# Editing a minibinder against a MaoC-like domain-containing protein

The target was a MaoC-like domain-containing protein from unclassified Candidatus Rokubacteria.

Target sequence: MPRYYFEDFKVGDAWVFGTWSLSKEEMLAFAREHDPQPIHADEAAAARTPFGGVIASGWQTTLRCIRMFVDGLMAETAGLASPGLDELRWHKPVRAGEVISARAEVIEVGESRSRPDRGRVHFLISGVDAGGEPVMSAKGFFFVARRPPAQP

Starting binder sequence: MPAVRVNNPREDIRALRRSRSRRFRLPREIRALYDELERLTRRFDVTPREFAELLERLDIVEAADRLGNDALVREYARRLRRLIRRVARAH

All structures and outcomes described here were computed, and none was measured in an experiment.

## The target loops around Ala130 and Val99

The first mutant changed the starting design by Arg57Asn. In the binder's third helix, Arg57 had hydrogen-bonded to the backbone of target Ala130 and Gly131. Predicted target engagement fell sharply, and the starting design remained the current lead. The mutant could not be placed on the target with confidence, so its contacts were unknown. Asparagine can also donate hydrogen bonds, but it was probably too short to reach this loop.

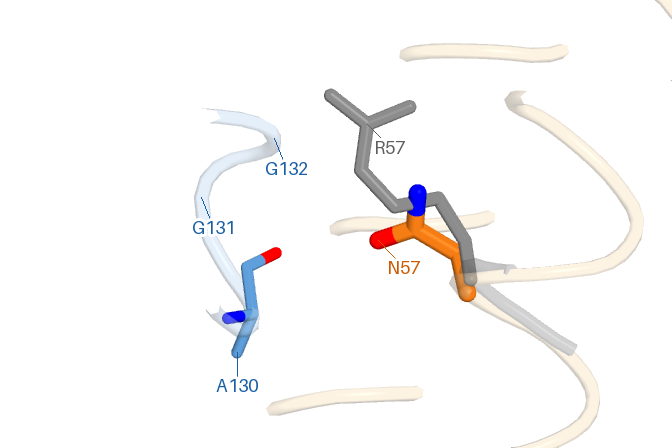
Arg57Asn near target Ala130, Gly131 and Gly132, with the old side chain in gray, the new one in orange and target residues in blue. Dashes in these pictures mark polar contacts in a single prediction; the text follows the consensus of the predictions, so the two can differ.

Next came Val6Ala + Ile60Ala. Val6, in the binder's N-terminal loop, had rested on target Ala14 and shared a backbone hydrogen bond with it, while Ile60 in helix 3 had lain against target Val99 and Ala130. The pair seemed to hurt predicted binding. Ala6 kept its hold on Ala14, but Ala60 only grazed the target. Elsewhere, binder Arg79 met target Gly131, and binder Arg5 left target Tyr4. Lost hydrophobic contact at position 60 was a plausible cause, though this mutant could not separate the edits.

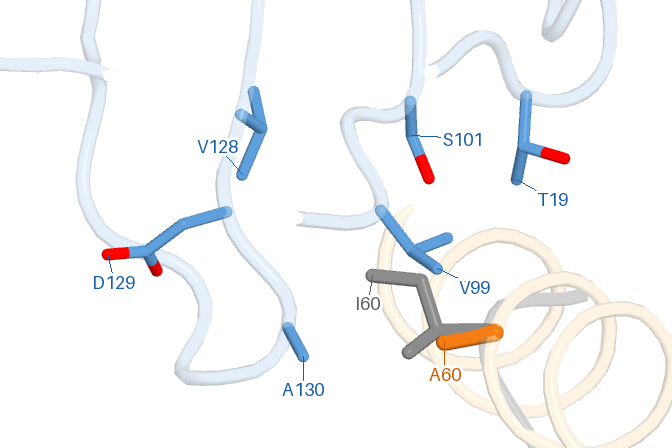
Ile60Ala with target Thr19, Val99 and Ala130.

Pro48Thr + Leu67Arg altered helix 3, where Pro48 had made no lasting contact and Leu67 had brushed target Val99. The computed verdict was better, and both edits were carried forward into the current lead. Thr48 still had no steady partner, whereas Arg67 hydrogen-bonded to the backbone of target Gly97. Binder Glu56 lost its contact with target Val16. Arginine's long reach to a loop backbone may explain the gain, but removing a proline from the helix could also have mattered.

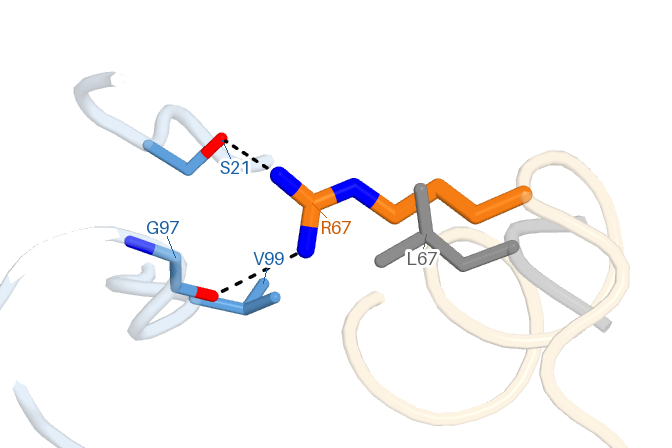
Leu67Arg with target Ser21, Gly97 and Val99.

Ile60Ala was then made alone, shortening the side chain that lay against target Val99 and Ala130. The modelled interaction suffered relative to the current lead. Ala60 made only glancing contact with target Thr19 and Val99, suggesting that a methyl group was too small to cover this nonpolar patch.

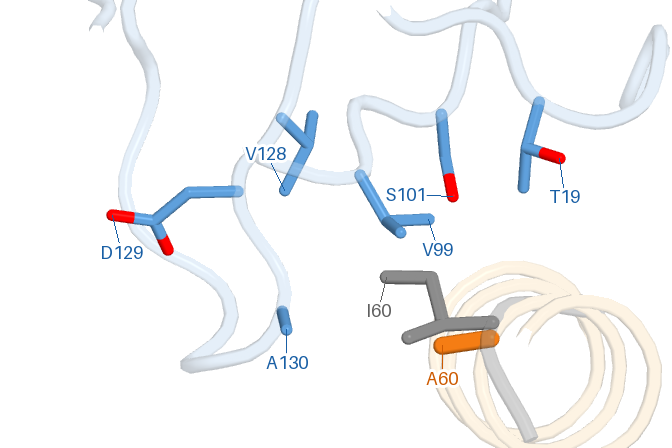
Ile60Ala beside target Thr19, Val99 and Ala130.

Arg5Tyr + Ile60Phe put aromatic rings at that same patch and in the N-terminal loop. Binder Arg5 had formed a salt bridge with target Asp13, hydrogen-bonded to the backbone of target Asp8 and leaned on target Trp15. Predicted engagement was reduced. Tyr5 kept only the Trp15 contact, while Phe60 spread over target Val99, Ser101, Asp129 and Ala130. Binder Arg57 lost its bond to target Gly131, and binder Arg79 gained one to the backbone of target Ala130. The lost polar interactions may have outweighed the gains, although either edit could have been responsible.

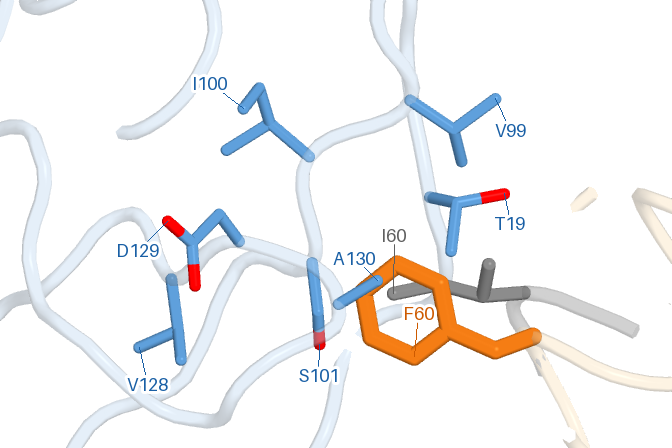
Ile60Phe with target Val99, Ser101, Asp129 and Ala130.

## In and around the target strands bearing Val16 and Arg103

Phe44Tyr changed a binder loop residue that had no stable contact with the target. The edit seemed neutral for predicted binding and was not kept. Tyr44 also stayed clear of the target, so its added hydroxyl presumably had nothing to bond with across the interface.

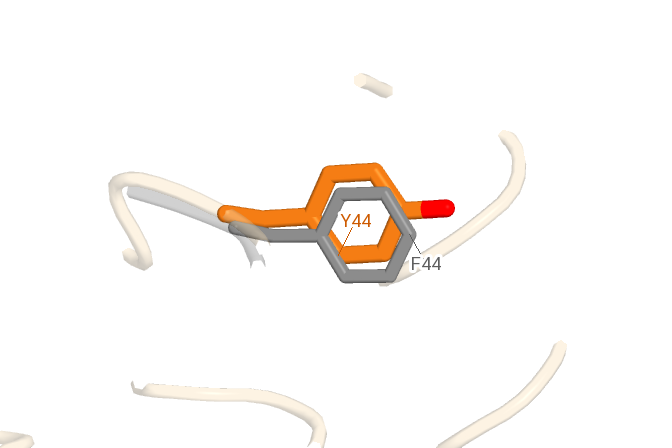
Phe44Tyr, with no target residue close enough to be drawn.

Ala52Val enlarged a helix 3 residue that had only skimmed target Val16. The prediction came out far better, and this mutant became the current lead. Val52 settled against target Val16 and Arg103, while binder Val6 stopped packing against target Ala14 but kept its backbone bond. Valine's extra methyl groups probably filled spare room over the strands. Although arginine is charged at its tip, its hydrocarbon stem can serve as a surface for such a nonpolar neighbor.

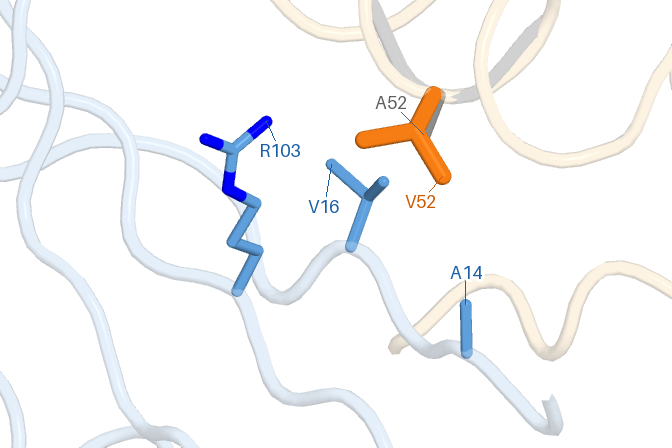
Ala52Val with target Ala14, Val16 and Arg103.

Asp59Asn removed a charge from helix 3, where Asp59 had lightly touched target Val16, Gly18 and Thr19. The modelled interaction was essentially unaffected, and the current lead stood. Asn59 made the same faint contacts, though binder Glu56 slipped off target Val128. The negative charge at position 59 apparently contributed little.

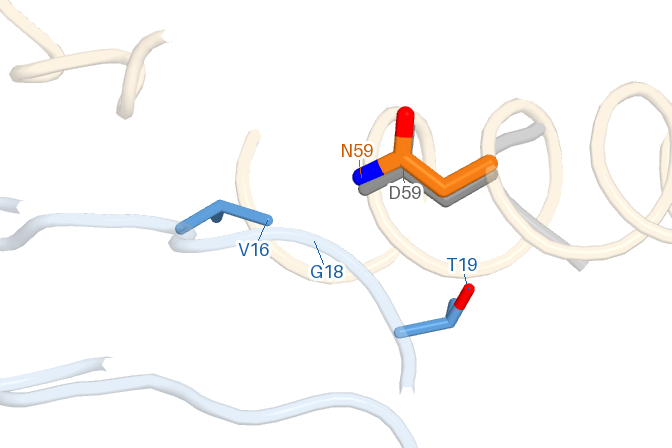
Asp59Asn with target Val16, Gly18 and Thr19.

Arg49Lys + Glu56Trp also fell in helix 3. In the current lead, Arg49 had no steady partner, whereas Glu56 lay against target Ser101 and Val128 and formed a salt bridge with target Arg103. Predicted engagement was greatly reduced. Lys49 remained unengaged, and Trp56 contacted target Arg103, Val128, Ala130 and Gly132. Binder Val52 lost target Val16, while binder Val6 regained its packing against target Ala14. The likeliest explanation was that the bulky, uncharged ring gave up the salt bridge and displaced its neighbors, though a role for Arg49Lys was not excluded.

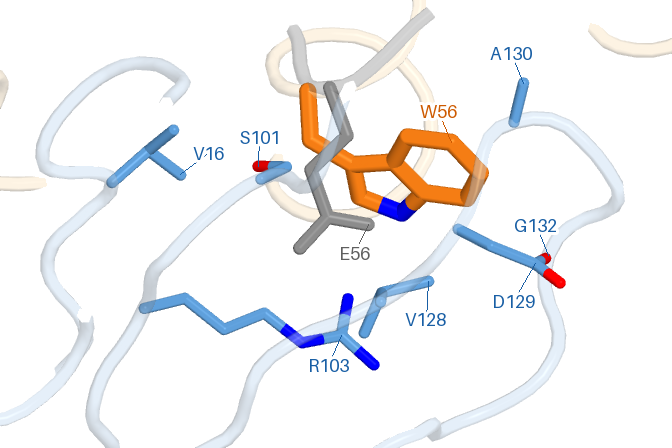
Glu56Trp with target Ser101, Arg103, Val128, Ala130 and Gly132.

Leu55Pro replaced a helix 3 leucine that had rested on target Val16. It seemed to hurt predicted binding badly. No reliable arrangement of the complex emerged, leaving no contacts to interpret. Proline lacks the backbone amide hydrogen needed within a helix, so it may have distorted the segment carrying much of the interface.

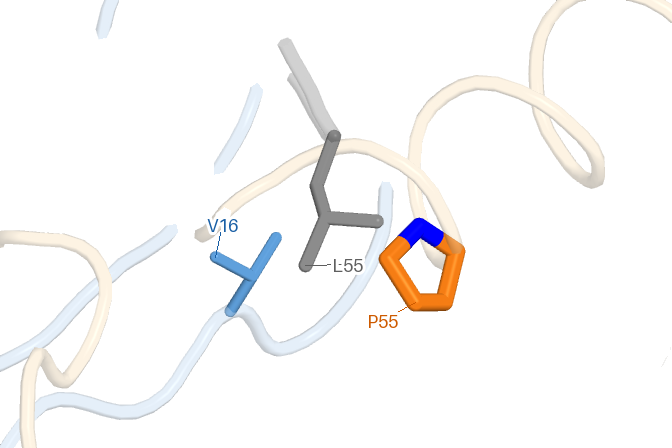
Leu55Pro, laid onto the earlier design's pose, beside target Val16.

Leu55Tyr offered target Val16 an aromatic ring in place of the same leucine. The computed verdict was far worse. Tyr55 still touched Val16, but binder Val52 no longer did. Binder Glu56, Asp59 and Ile60 gained contacts with target Val16, Thr19 and Val99, respectively. The larger ring may have shifted the helix into a poorer fit, despite those additions.

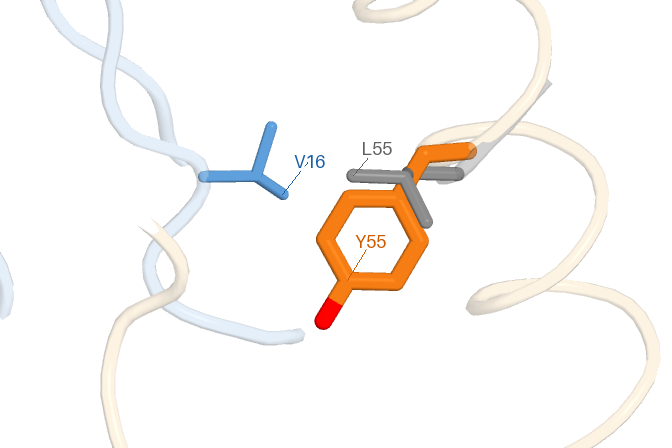
Leu55Tyr beside target Val16.

Glu56His changed only the glutamate that paired with target Arg103 and lay against target Ser101 and Val128. The modelled interaction suffered heavily. His56 kept that packing and hydrogen-bonded to Ser101 and the backbone of target Asp129. Binder Glu53 took over a salt bridge to Arg103, and binder Ile60 reached target Val99. Since none of this compensated, a negative charge at position 56 itself probably mattered.

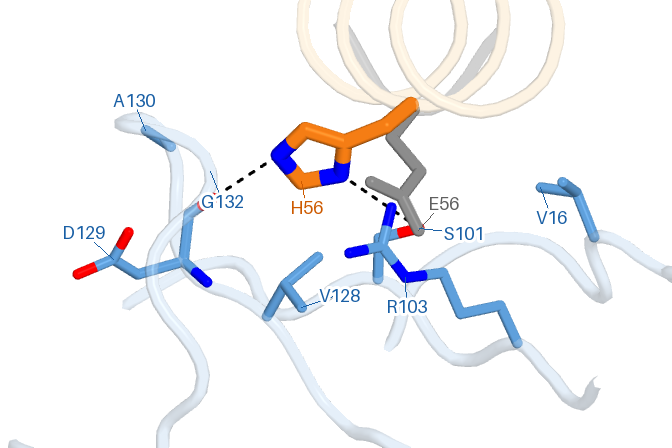
Glu56His with target Ser101, Arg103, Val128 and Asp129.

Asp59Lys reversed the charge of the residue that skimmed target Val16, Gly18 and Thr19. Predicted engagement was reduced relative to the current lead. Lys59 lay more firmly against Val16 and Gly18, and binder Glu56 also reached Val16, so the contacts did not explain the decline. Because asparagine had been tolerated, lysine's length or positive charge was a likelier cause than loss of the acid.

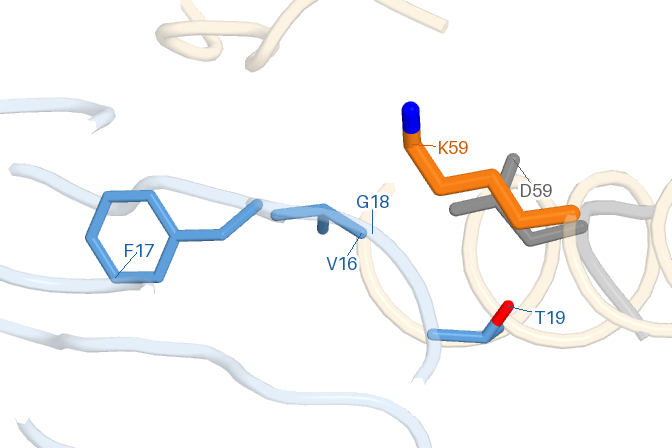
Asp59Lys with target Val16, Phe17, Gly18 and Thr19.

## Across the site, from target Ala14 to Ala130

Val6Leu + Ala63Leu enlarged two binder residues. Val6 had shared a backbone hydrogen bond with target Ala14, and Ala63 in helix 3 had grazed target Thr19 and Val99. Together the edits seemed to hurt predicted binding severely. Leu6 kept the bond and nestled against Ala14, and Leu63 met Val99. However, binder Leu55 lost target Val16, and binder Glu56 lost target Val128. Added bulk at either position may have lifted the middle of helix 3 off the strands.

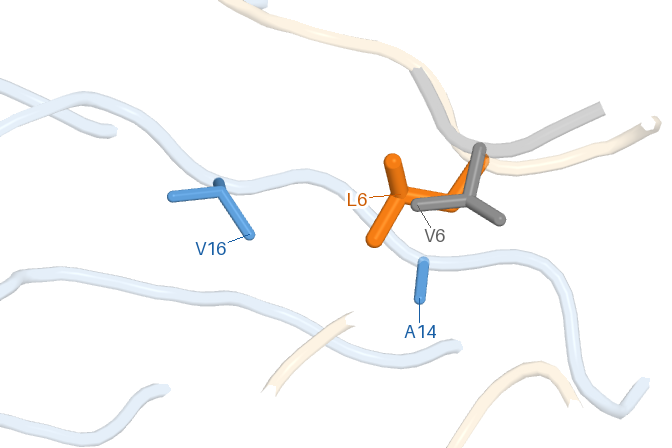
Val6Leu with target Ala14 and Val16.

Leu55Met + Glu56Leu changed neighbors in helix 3. Leu55 had covered target Val16, and Glu56 had contacted target Ser101 and Val128 while pairing with target Arg103. The prediction came out far worse. Met55 still reached Val16, Leu56 lay against Ser101, Arg103 and Val128, and binder Ala63 gained target Thr19. Packing survived but the salt bridge did not, which fitted the reading of Glu56His, although methionine could have added to the cost.

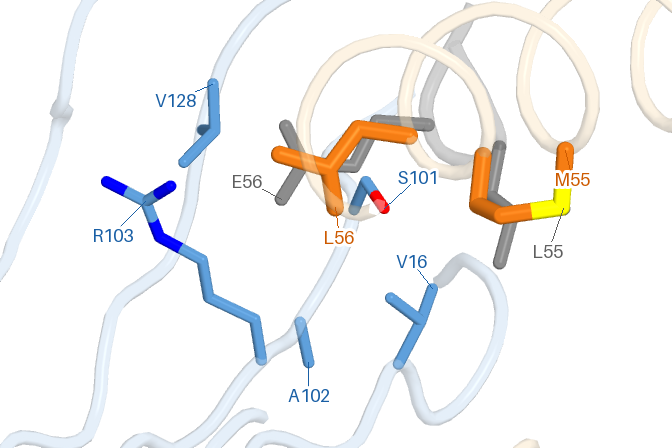
Leu55Met + Glu56Leu with target Val16, Ser101, Arg103 and Val128.

Asp45Pro edited a binder loop residue with no lasting target contact. The modelled interaction was about the same, and the edit was not carried forward. Pro45 likewise stayed away from the target. A loop outside the interface probably accommodated proline more easily than helical position 55 had.

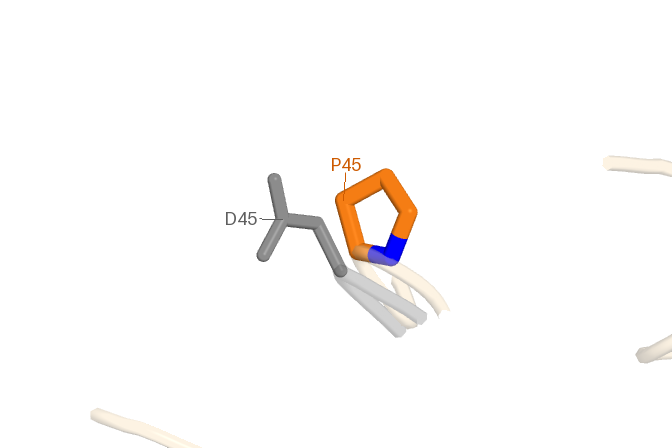
Asp45Pro, with no target residue near enough to appear.

Leu55Val + Tyr76Glu changed the leucine over target Val16 and a helix 4 tyrosine that had leaned on target Ala130. Predicted engagement dropped steeply. Val55 still touched Val16, but Glu76 found no steady partner, and binder Glu56 lost target Val128. In the binder's N-terminal loop, Val6 settled onto target Ala14, and Asn7 touched and hydrogen-bonded to target Asp13. Losing the ring over Ala130, placing a shorter, less helix-friendly residue at position 55, or both could have caused the drop.

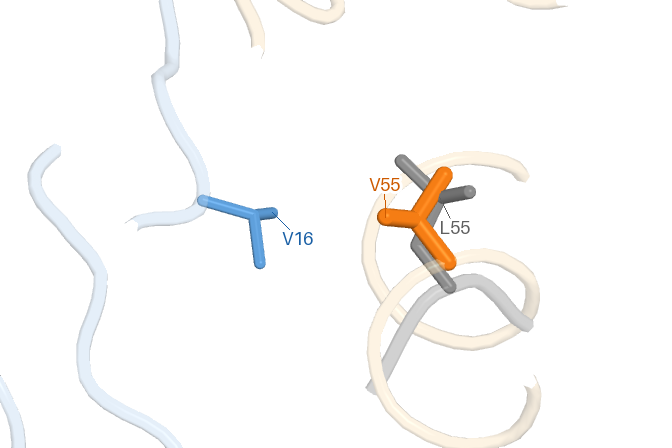
Leu55Val beside target Val16.

Arg17Lys + Ile60Phe combined an edit in helix 1, where Arg17 had no stable target contact, with one at Ile60, which in the current lead rested on target Ala130. The pair seemed to hurt predicted binding. Lys17 stayed unengaged, and Phe60 again covered target Val99, Ser101, Asp129 and Ala130, while binder Glu56 traded target Val128 for target Val16. Both mutants containing Phe60 had disturbed a neighbor in helix 3, suggesting that the ring was too large, though it was never tested alone.

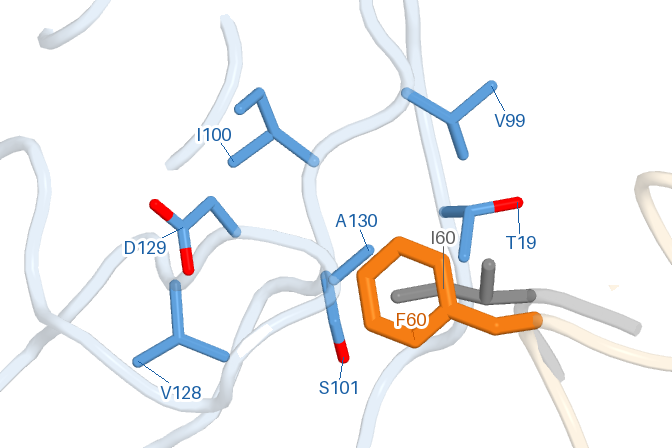
Ile60Phe beside target Val99, Ser101, Asp129 and Ala130.

## The interface as a whole

The best design overall carried Pro48Thr + Ala52Val + Leu67Arg. It was predicted to bind far better than the starting design, and its interface was modelled with confidence.

Final binder sequence: MPAVRVNNPREDIRALRRSRSRRFRLPREIRALYDELERLTRRFDVTTREFVELLERLDIVEAADRRGNDALVREYARRLRRLIRRVARAH

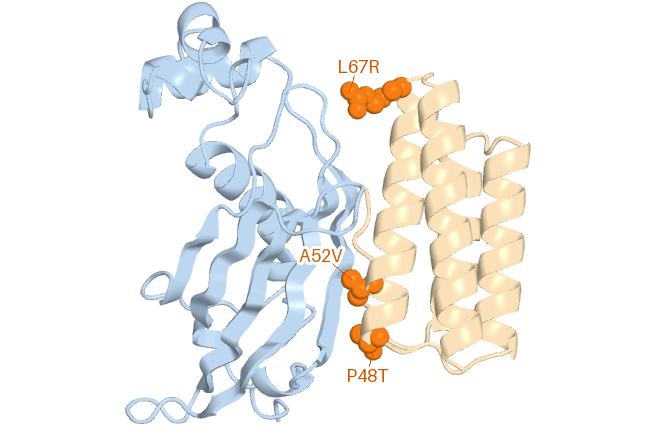
The final complex, with the target in pale blue, the binder in pale orange and the side chains that differ from the start as orange spheres.

The predictions favored a binder whose third helix fitted closely over the target's strands. That meant valine rather than alanine at position 52, against target Val16 and Arg103, with leucine at 55 over Val16 and glutamate at 56 pairing with Arg103. At the neighboring target loop, they favored a long hydrogen-bond donor, arginine, at 57 to reach the Gly131 backbone, and a medium-sized hydrophobic residue, isoleucine, at 60 against Ala130.

The binder's N-terminal loop completed the interface. Val4 and Val6 made backbone hydrogen bonds to target Val16 and Ala14, Ala3 rested on target Phe17 and Gly72, and Arg5 paired with target Asp13. Arg5 and the binder's Tyr76 ring, over target Ala130, looked worth keeping, though each was changed only alongside another edit. Thr48 and Arg67 were favored as a pair, but the Arg67 bond to target Gly97 was not among the final design's steady contacts.

The predictions disfavored proline or tyrosine at binder position 55, loss of the acid at 56, shortening at 57 or 60, and lysine at 59. Edits at loop positions 44 and 45 made little difference. Larger side chains often gained contacts while their neighbors lost them, so the predictions favored modest filling of spare room that left the helix and its polar interactions in place.